Designing a nanobody against a bacterial peroxiredoxin

The surface that the nanobody covered on this peroxiredoxin, from the bacterial candidate phyla, was made of short strands, their adjoining loops and part of a helix. It mixed nonpolar side chains with charged ones and exposed backbone. All the structures and binding outcomes described here came from computation, and none was measured.

Target sequence: MSGGAGVSGEAGSVPDTAPVVVLISADPRRSHRANEAMRIGLGVVAGENDVTFVLTGPGVHLLDADTDELVDGDDIARFRANLRALGIPFHVEADAIPSDADWNADRHEVVPITRERIAELVRQGRRFLAF

Starting nanobody sequence: QVQLQESGGGLVQAGGSLRLSCAASGSTFGISSMGWYRQAPGKQRELVAAISSIGSTDYANSVKGRFTISRDNAANTVYLQMNSLKPEDTAVYYCNVRQYPGGSKKYDYWGQGTQVTVSS

Here is the predicted structure of the unmutated complex.
Amino acid sequence: MSGGAGVSGEAGSVPDTAPVVVLISADPRRSHRANEAMRIGLGVVAGENDVTFVLTGPGVHLLDADTDELVDGDDIARFRANLRALGIPFHVEADAIPSDADWNADRHEVVPITRERIAELVRQGRRFLAF
Amino acid sequence: QVQLQESGGGLVQAGGSLRLSCAASGSTFGISSMGWYRQAPGKQRELVAAISSIGSTDYANSVKGRFTISRDNAANTVYLQMNSLKPEDTAVYYCNVRQYPGGSKKYDYWGQGTQVTVSS
């Protein structure tokens, strides 16, 4: 199965300075795709592009405190630490945020985002990498 | 642009209570943390309390157990309940709001400040 990201925006219709959206919906407890998204998103940052990490649905579990429960959890923990050191937040679908006390116990910066706002970003032709 | 409206300061006797409010308006999507800092004359501005978008709190040691921060996300408003006030709490209190309107770029907004004076 392809682990490739989907690019949803058209080249030339969105300014190059607009952030690249890395949309993560795959469940990191069951799939390596969230780890792929993190690696690729950090690559976008290294290429001097700004990034918007968006976690939707089961993708929100990327922020579970117990990374031993995640596929490639050691890599995820390291990538999350790198993003924190760079001051990069996660935009998290508000309705998908778990009520569990240990969700995001490591206190990564979280910015709630709605499905409506995510859909608006798609309609604006932003560059998207979907996982 | 985010605009901040602070209220609730004033003069109070030691042992008394005050409640500060700070409402954010304007382009408010992407607000993450909200909080309160204070600055006494001749001192640097210091964190008093902060609350994340998901309710996680952080308090200065000098106010733990006496101050309680809370927020109403629907109203984009943060509150600071200050109980058992001491003369050492006398300062100008500033609301702070952090915003990420898109990518990773952080914006910090500050209120105009509200005076809290605790007399003995």

Residues are numbered sequentially along each chain, with no antibody numbering scheme. In the starting model, the binder's CDR1 loop reached the target's Arg117 and Glu109. CDR2 lay along the target's Trp103, Arg107, Val110 and Pro112, while CDR3 met its Asp50, Ile88, Pro89, Glu109 and Val111. Every replacement was made in the binder, on the running best of the moment.

1. The first mutant had asparagine in place of Ser53, a CDR2 residue that hydrogen-bonded to the backbone of the target's Val110 and rested against Pro112. The binder was predicted to end up binding far worse, and the starting design was retained. No reliable bound arrangement emerged, so there were no new contacts to read. Asparagine can also form hydrogen bonds, but it is larger than serine and may not have fitted so close to the target's backbone.

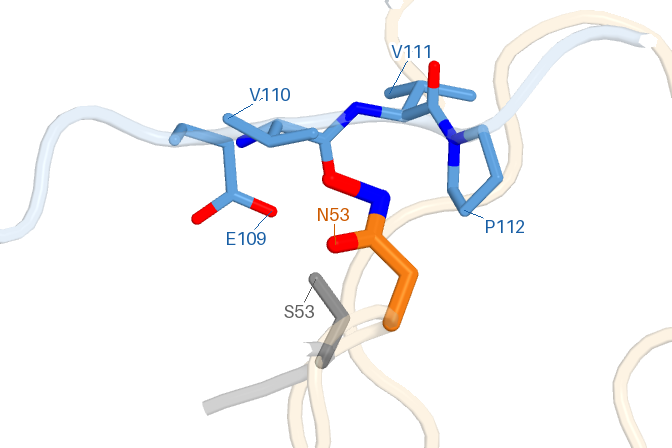
Asparagine in place of Ser53 beside the target's Glu109, Val110, Val111 and Pro112, with the old side chain gray, the new one orange and target residues blue. Only one of the repeated predictions is pictured each time, with dashes for its possible hydrogen bonds; the text counts only contacts that most of the models share.

2. Three CDR3 replacements came together: lysine in place of Arg98, histidine in place of Tyr100 and phenylalanine in place of Gly102. Arg98 had formed a salt bridge with the target's Glu109, Tyr100 had lain against Pro89, Glu109 and Val111, and Gly102 had grazed Thr52 and His91. The set left the predicted hold on the target far looser, and it was dropped. The model could not place this mutant with confidence. An altered salt bridge, a smaller ring at 100 or new bulk at 102 could each have contributed.

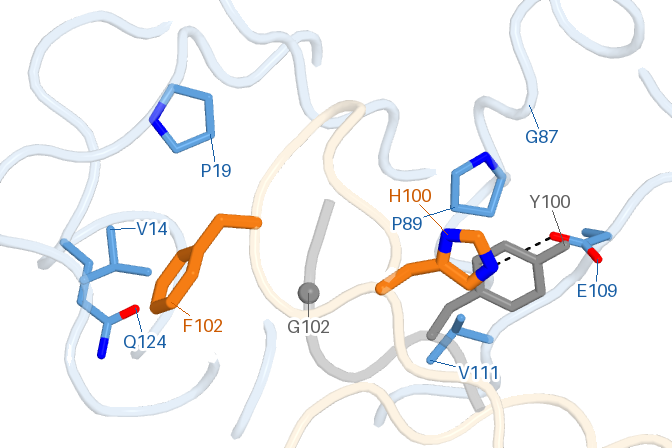
Histidine in place of Tyr100 and phenylalanine in place of Gly102, with target residues including Pro19, Pro89, Glu109 and Val111.

3. Aspartate went in place of Gly30, a CDR1 residue that only brushed the target's Val111. In the prediction this helped binding greatly, and the mutant became the running best. Asp30 lay against the target's Arg117 and formed a salt bridge with it. In CDR3, Tyr100 and Gly103 also gained backbone hydrogen bonds, to the target's His91 and Thr52 respectively. Glycine had offered the arginine no side chain to pair with, and the new charge pair probably anchored CDR1 and helped the neighboring loop settle.

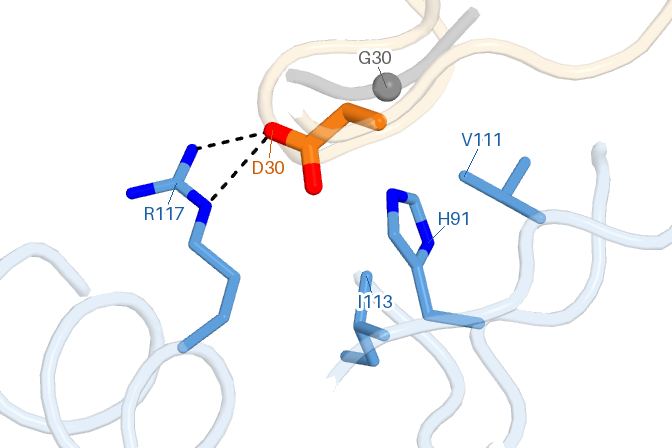
Aspartate in place of Gly30, with the target's His91, Val111, Ile113 and Arg117.

4. This mutant carried leucine in place of Phe29, asparagine in place of Asp30 and tryptophan in place of Gly102. Phe29 and Asp30 had both leaned on the target's Arg117, the aspartate with its salt bridge, while Gly102 had lightly touched Thr52, His91 and Leu121. The binder came out with far worse predicted binding, so the replacements were discarded. Its position on the target was too uncertain to interpret. Asparagine keeps the shape of aspartate without the charge, which could have mattered, but so could the lost ring at 29 or the very large one added at 102.

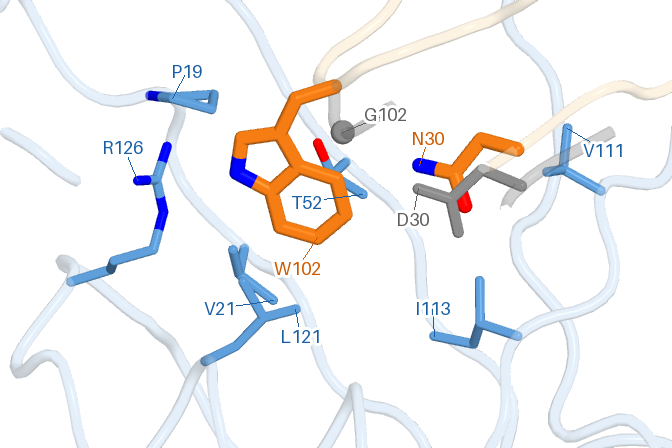
Tryptophan in place of Gly102 and asparagine in place of Asp30, with target residues including Thr52, Val111, Leu121 and Arg126.

5. Next came isoleucine in place of Phe29, leucine in place of Ile31 and arginine in place of Ser53. Phe29 had rested on the target's Arg117, Ile31 had skimmed Val111 and Pro112, and Ser53 had met Pro112 and the Val110 backbone. Versus the running best, the modelled hold was far looser, and none of the three was kept. No trustworthy complex was obtained. Crowding by arginine would agree with the asparagine result at 53, although the CDR1 replacements could not be cleared of blame.

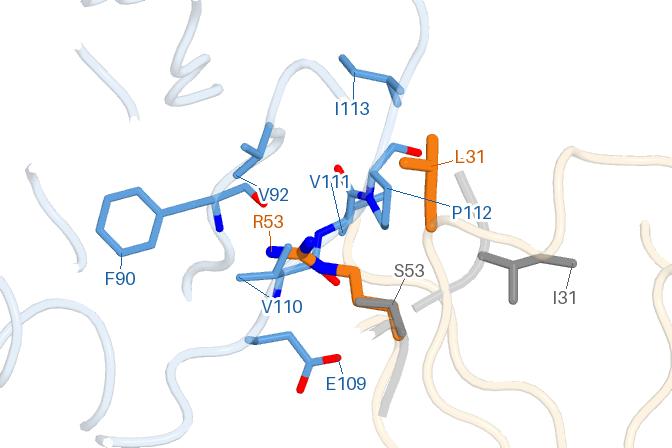
Arginine in place of Ser53 and leucine in place of Ile31, laid onto the earlier design's pose near the target's Val110, Val111 and Pro112.

6. Binding was evaluated for alanine in place of Ser53, the residue that touched the target's Pro112 and hydrogen-bonded to the Val110 backbone. The replacement was predicted to help, and it joined Asp30 in the running best. Ala53 kept the Pro112 contact and gave up the hydrogen bond. A polar group must shed water to enter an interface, and the serine's bond may not have repaid that cost. Small size seemed to matter more here than hydrogen bonding.

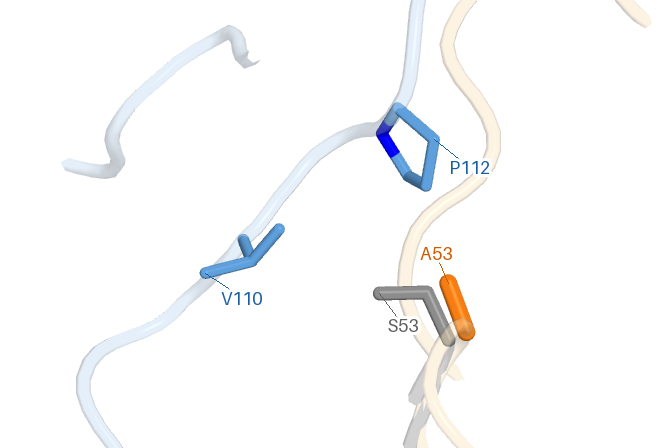
Alanine in place of Ser53, with the target's Val110 and Pro112.

7. Glutamine in place of Asp30 was combined with lysine in place of Tyr100 and histidine in place of Gly103. Asp30 had touched the target's Val111 and paired with Arg117. Tyr100 had covered Pro89, Glu109 and Val111 while its backbone bonded to His91, and Gly103 had passed close to Asp50, Val51, Thr52, Pro89 and His91. Predicted binding ended up far worse, and the running best stood. The mutant had no dependable placement. It had surrendered both a negative charge and an aromatic ring, and added bulk in a probably tight spot, so no single cause could be assigned.

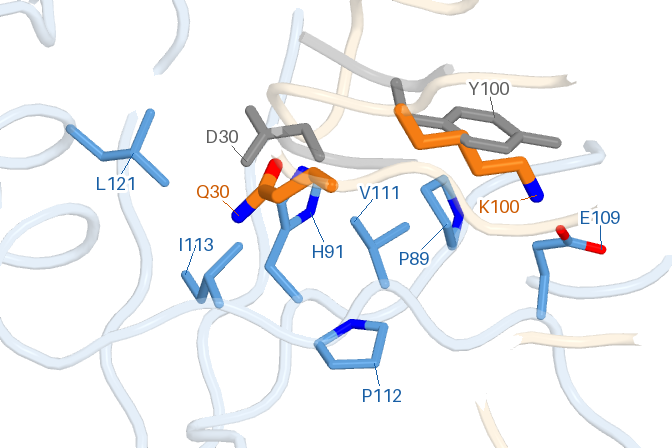
Glutamine in place of Asp30 and lysine in place of Tyr100, laid onto the earlier design's pose near the target's Pro89, His91, Glu109 and Val111.

8. Asparagine alone was put in place of Tyr100, which lay across the target's Pro89, Glu109 and Val111 and made a backbone hydrogen bond to His91. This left the computed hold far looser, and tyrosine stayed. Asn100 preserved the His91 bond and the Val111 contact but no longer pressed on Pro89 or Glu109. The binder's Arg98 also lost its salt bridge to Glu109, and its Ser104 lost its packing against Ile88. New contacts from the binder's Lys106 to Gly87 and Glu109, and from its Ile54 to Val110, did not compensate. The broad ring probably both covered this patch and held its CDR3 neighbors in position.

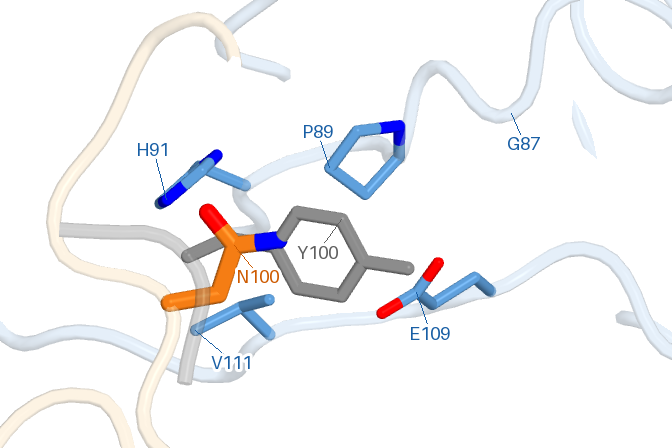
Asparagine in place of Tyr100, with the target's Gly87, Pro89, His91, Glu109 and Val111.

9. This mutant had leucine in place of Ile54, glutamine in place of Arg98 and leucine in place of Gly102. Ile54 had rested on the target's Trp103 and Asn104, Arg98 had paired with Glu109, and Gly102 had brushed Thr52, His91, Arg117 and Leu121. Together they hurt predicted binding badly and were set aside. Leu54 met the target's Trp103 and Val110, and Leu102 nestled against the target's Val54, His91 and Leu121. Gln98, however, found no lasting partner, and the binder's Thr57 lost its backbone bond to Arg107. The missing salt bridge was a plausible cause, though it was not isolated.

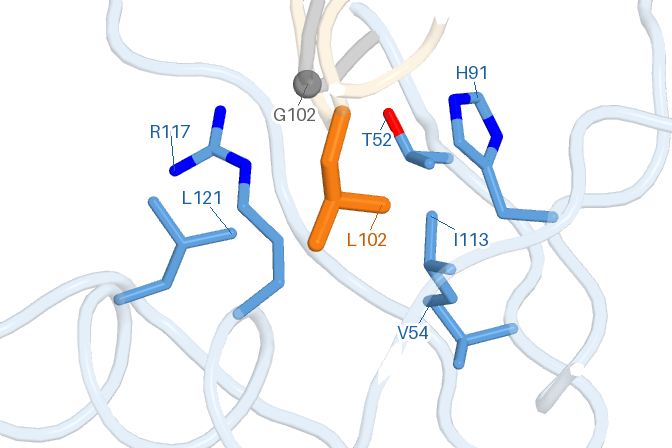
Leucine in place of Gly102, with the target's Thr52, Val54, His91, Ile113, Arg117 and Leu121.

10. Asparagine was tried in place of Ser56, a CDR2 residue in glancing contact with the target's Arg107. The binder was expected to bind about as well as before, and the running best did not change. Asn56 lay more fully against Arg107, but a neutral side chain resting there apparently added little.

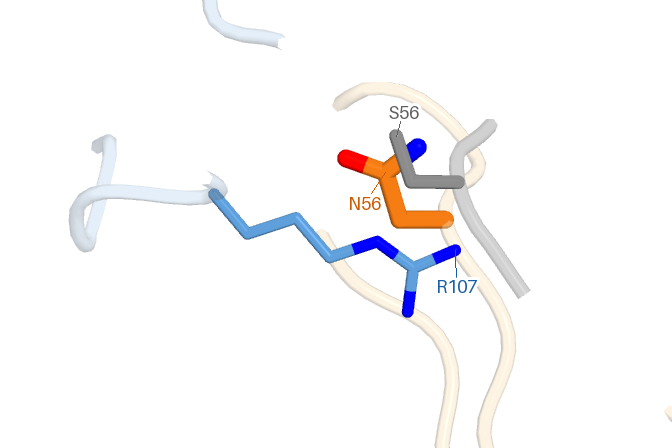
Asparagine in place of Ser56, with the target's Arg107.

11. Glycine went in place of Ala53, whose methyl group sat against the target's Pro112. The predicted hold remained about as it was, and alanine was retained. Gly53 made only faint contact with Pro112. The methyl group therefore seemed to contribute little, suggesting that alanine's earlier gain came mainly from removing the serine hydroxyl.

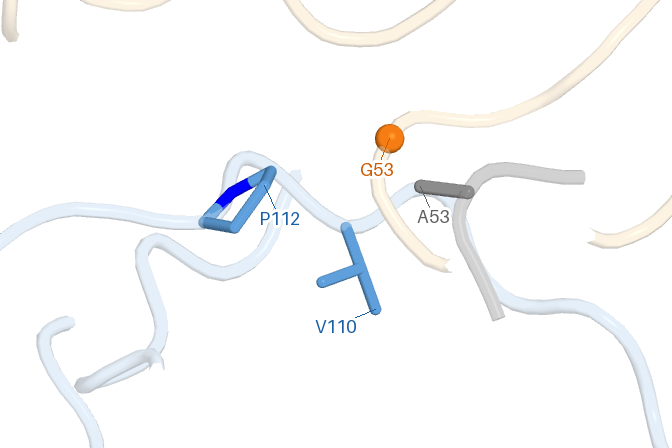
Glycine in place of Ala53, with the target's Val110 and Pro112.

12. Binding was evaluated for asparagine in place of Ser56, isoleucine in place of Thr57 and arginine in place of Lys106. Ser56 had grazed the target's Arg107, Thr57 had bonded to it through the binder's backbone, and Lys106 in CDR3 had no persistent contact. The combination helped predicted binding and became the running best. Asn56 lay against Arg107, Ile57 only skimmed it, and Arg106 still had no regular partner. The binder's unchanged Asp58 now formed a salt bridge with Arg107, while its Ser32 and Ile54 gained packing against Glu109 and Val110 respectively. A small shift of CDR2 may explain the gain. Asn56 alone had made no clear difference, so at least one companion was probably needed, but neither was tested separately.

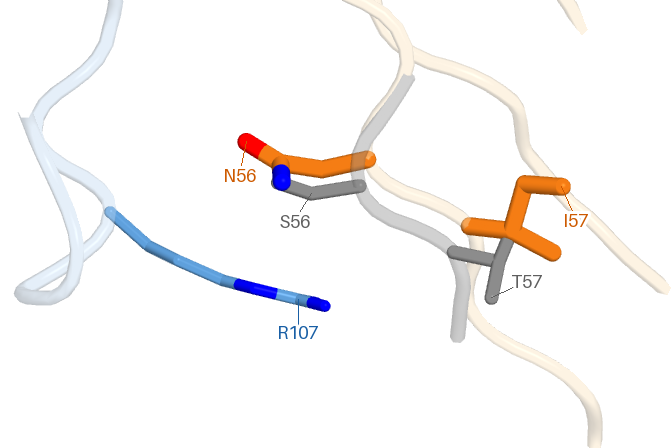
Asparagine in place of Ser56 and isoleucine in place of Thr57, with the target's Arg107.

13. Aspartate was put in place of Gly102, which lightly touched the target's Thr52, His91, Arg117 and Leu121. The binder ended up with worse predicted binding, and glycine stayed. Asp102 met the target's Pro19 and formed a salt bridge with Arg126, and the binder's Pro101 gained a backbone hydrogen bond to Arg117. Yet the binder's Ser104 lost its backbone pairing with Val51. Accommodating a side chain may have distorted CDR3 by more than the new salt bridge was worth.

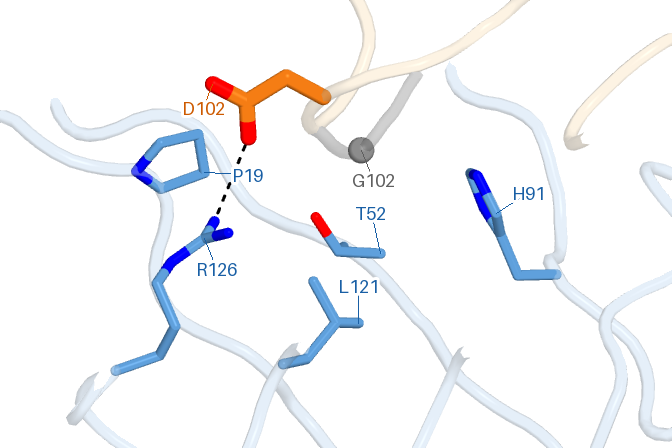
Aspartate in place of Gly102, with the target's Pro19, Thr52, His91, Leu121 and Arg126.

14. Tyrosine then went in place of Gly102, with its light contacts to the target's Thr52, His91, Arg117 and Leu121. The modelled hold was looser than that of the running best, and the mutant was dropped. Tyr102 merely grazed Thr52, Leu121 and Gln124, and the binder's Pro101 again bonded to Arg117. The contacts did not clearly explain the loss. Since two very different side chains both cost predicted binding, the loop may have needed a backbone shape that glycine adopts most easily.

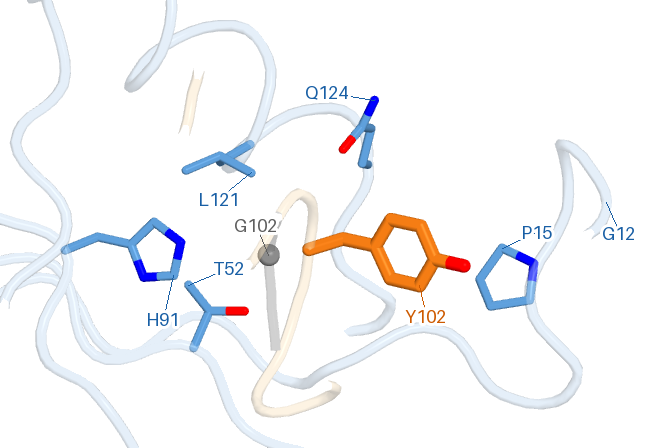
Tyrosine in place of Gly102, with target residues including Thr52, His91, Leu121 and Gln124.

15. This mutant combined arginine in place of Asp30, asparagine in place of Asp58 and alanine in place of Gly102. Asp30 had touched the target's Val111 and paired with Arg117, Asp58 had paired with Arg107, and Gly102 had brushed Thr52, His91, Arg117 and Leu121. The replacements hurt predicted binding severely and were not kept. The model gave no credible docked arrangement. Removing both acidic partners and setting a positive charge near Arg117 probably contributed, although alanine at 102 may have done so too.

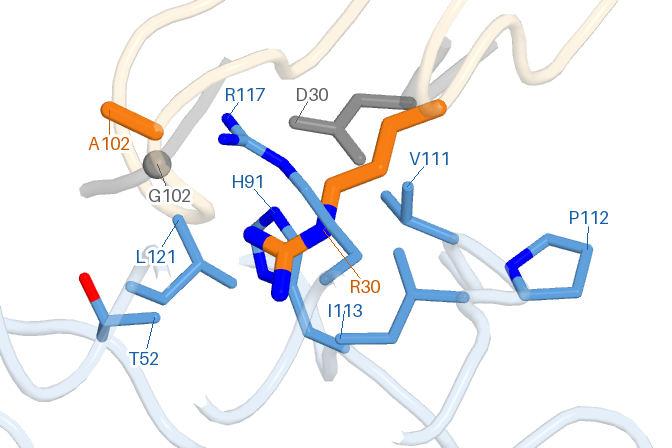
Arginine in place of Asp30 and alanine in place of Gly102, laid onto the earlier design's pose near the target's His91, Val111, Arg117 and Leu121.

The best design overall was mutant 12, which differed from the start by Asp30, Ala53, Asn56, Ile57 and Arg106. It was predicted to bind far better than the starting nanobody, and its interface was modelled with confidence.

Final nanobody sequence: QVQLQESGGGLVQAGGSLRLSCAASGSTFDISSMGWYRQAPGKQRELVAAISAIGNIDYANSVKGRFTISRDNAANTVYLQMNSLKPEDTAVYYCNVRQYPGGSKRYDYWGQGTQVTVSS

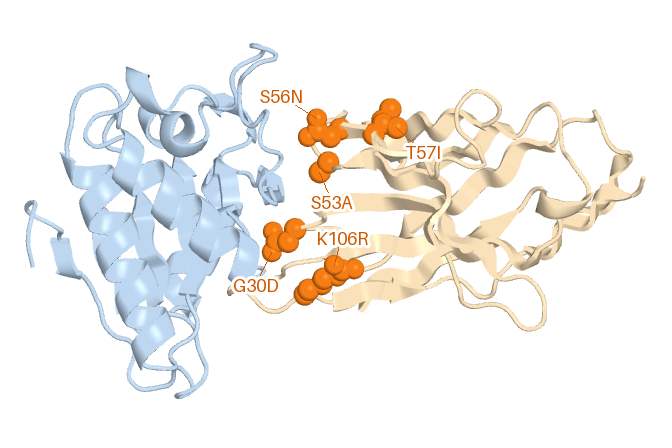
The whole final complex, with the target pale blue, the binder pale orange and the side chains that differ from the start as orange spheres.

On this target, the predictions favored opposite charges around a nonpolar patch. The clearest gain came from an acidic residue at binder position 30, facing the target's Arg117. The binder's Asp58 paired with Arg107 and its Arg98 with Glu109, though neither was varied alone. Position 100 called for a broad ring such as tyrosine over the target's Pro89 and Val111, and position 53 for alanine or glycine beside Pro112. The rest of the modelled interface included the binder's Phe29 on Arg117, Ser32 on Glu109, Ile54 on Val110 and Pro112, Asn56 on Arg107, and Ser104 on Asp50, Val51 and Ile88. The predictions argued against larger side chains at 53, a small polar one at 100 and replacing Gly102, and, less directly, against neutralizing or reversing the paired charges.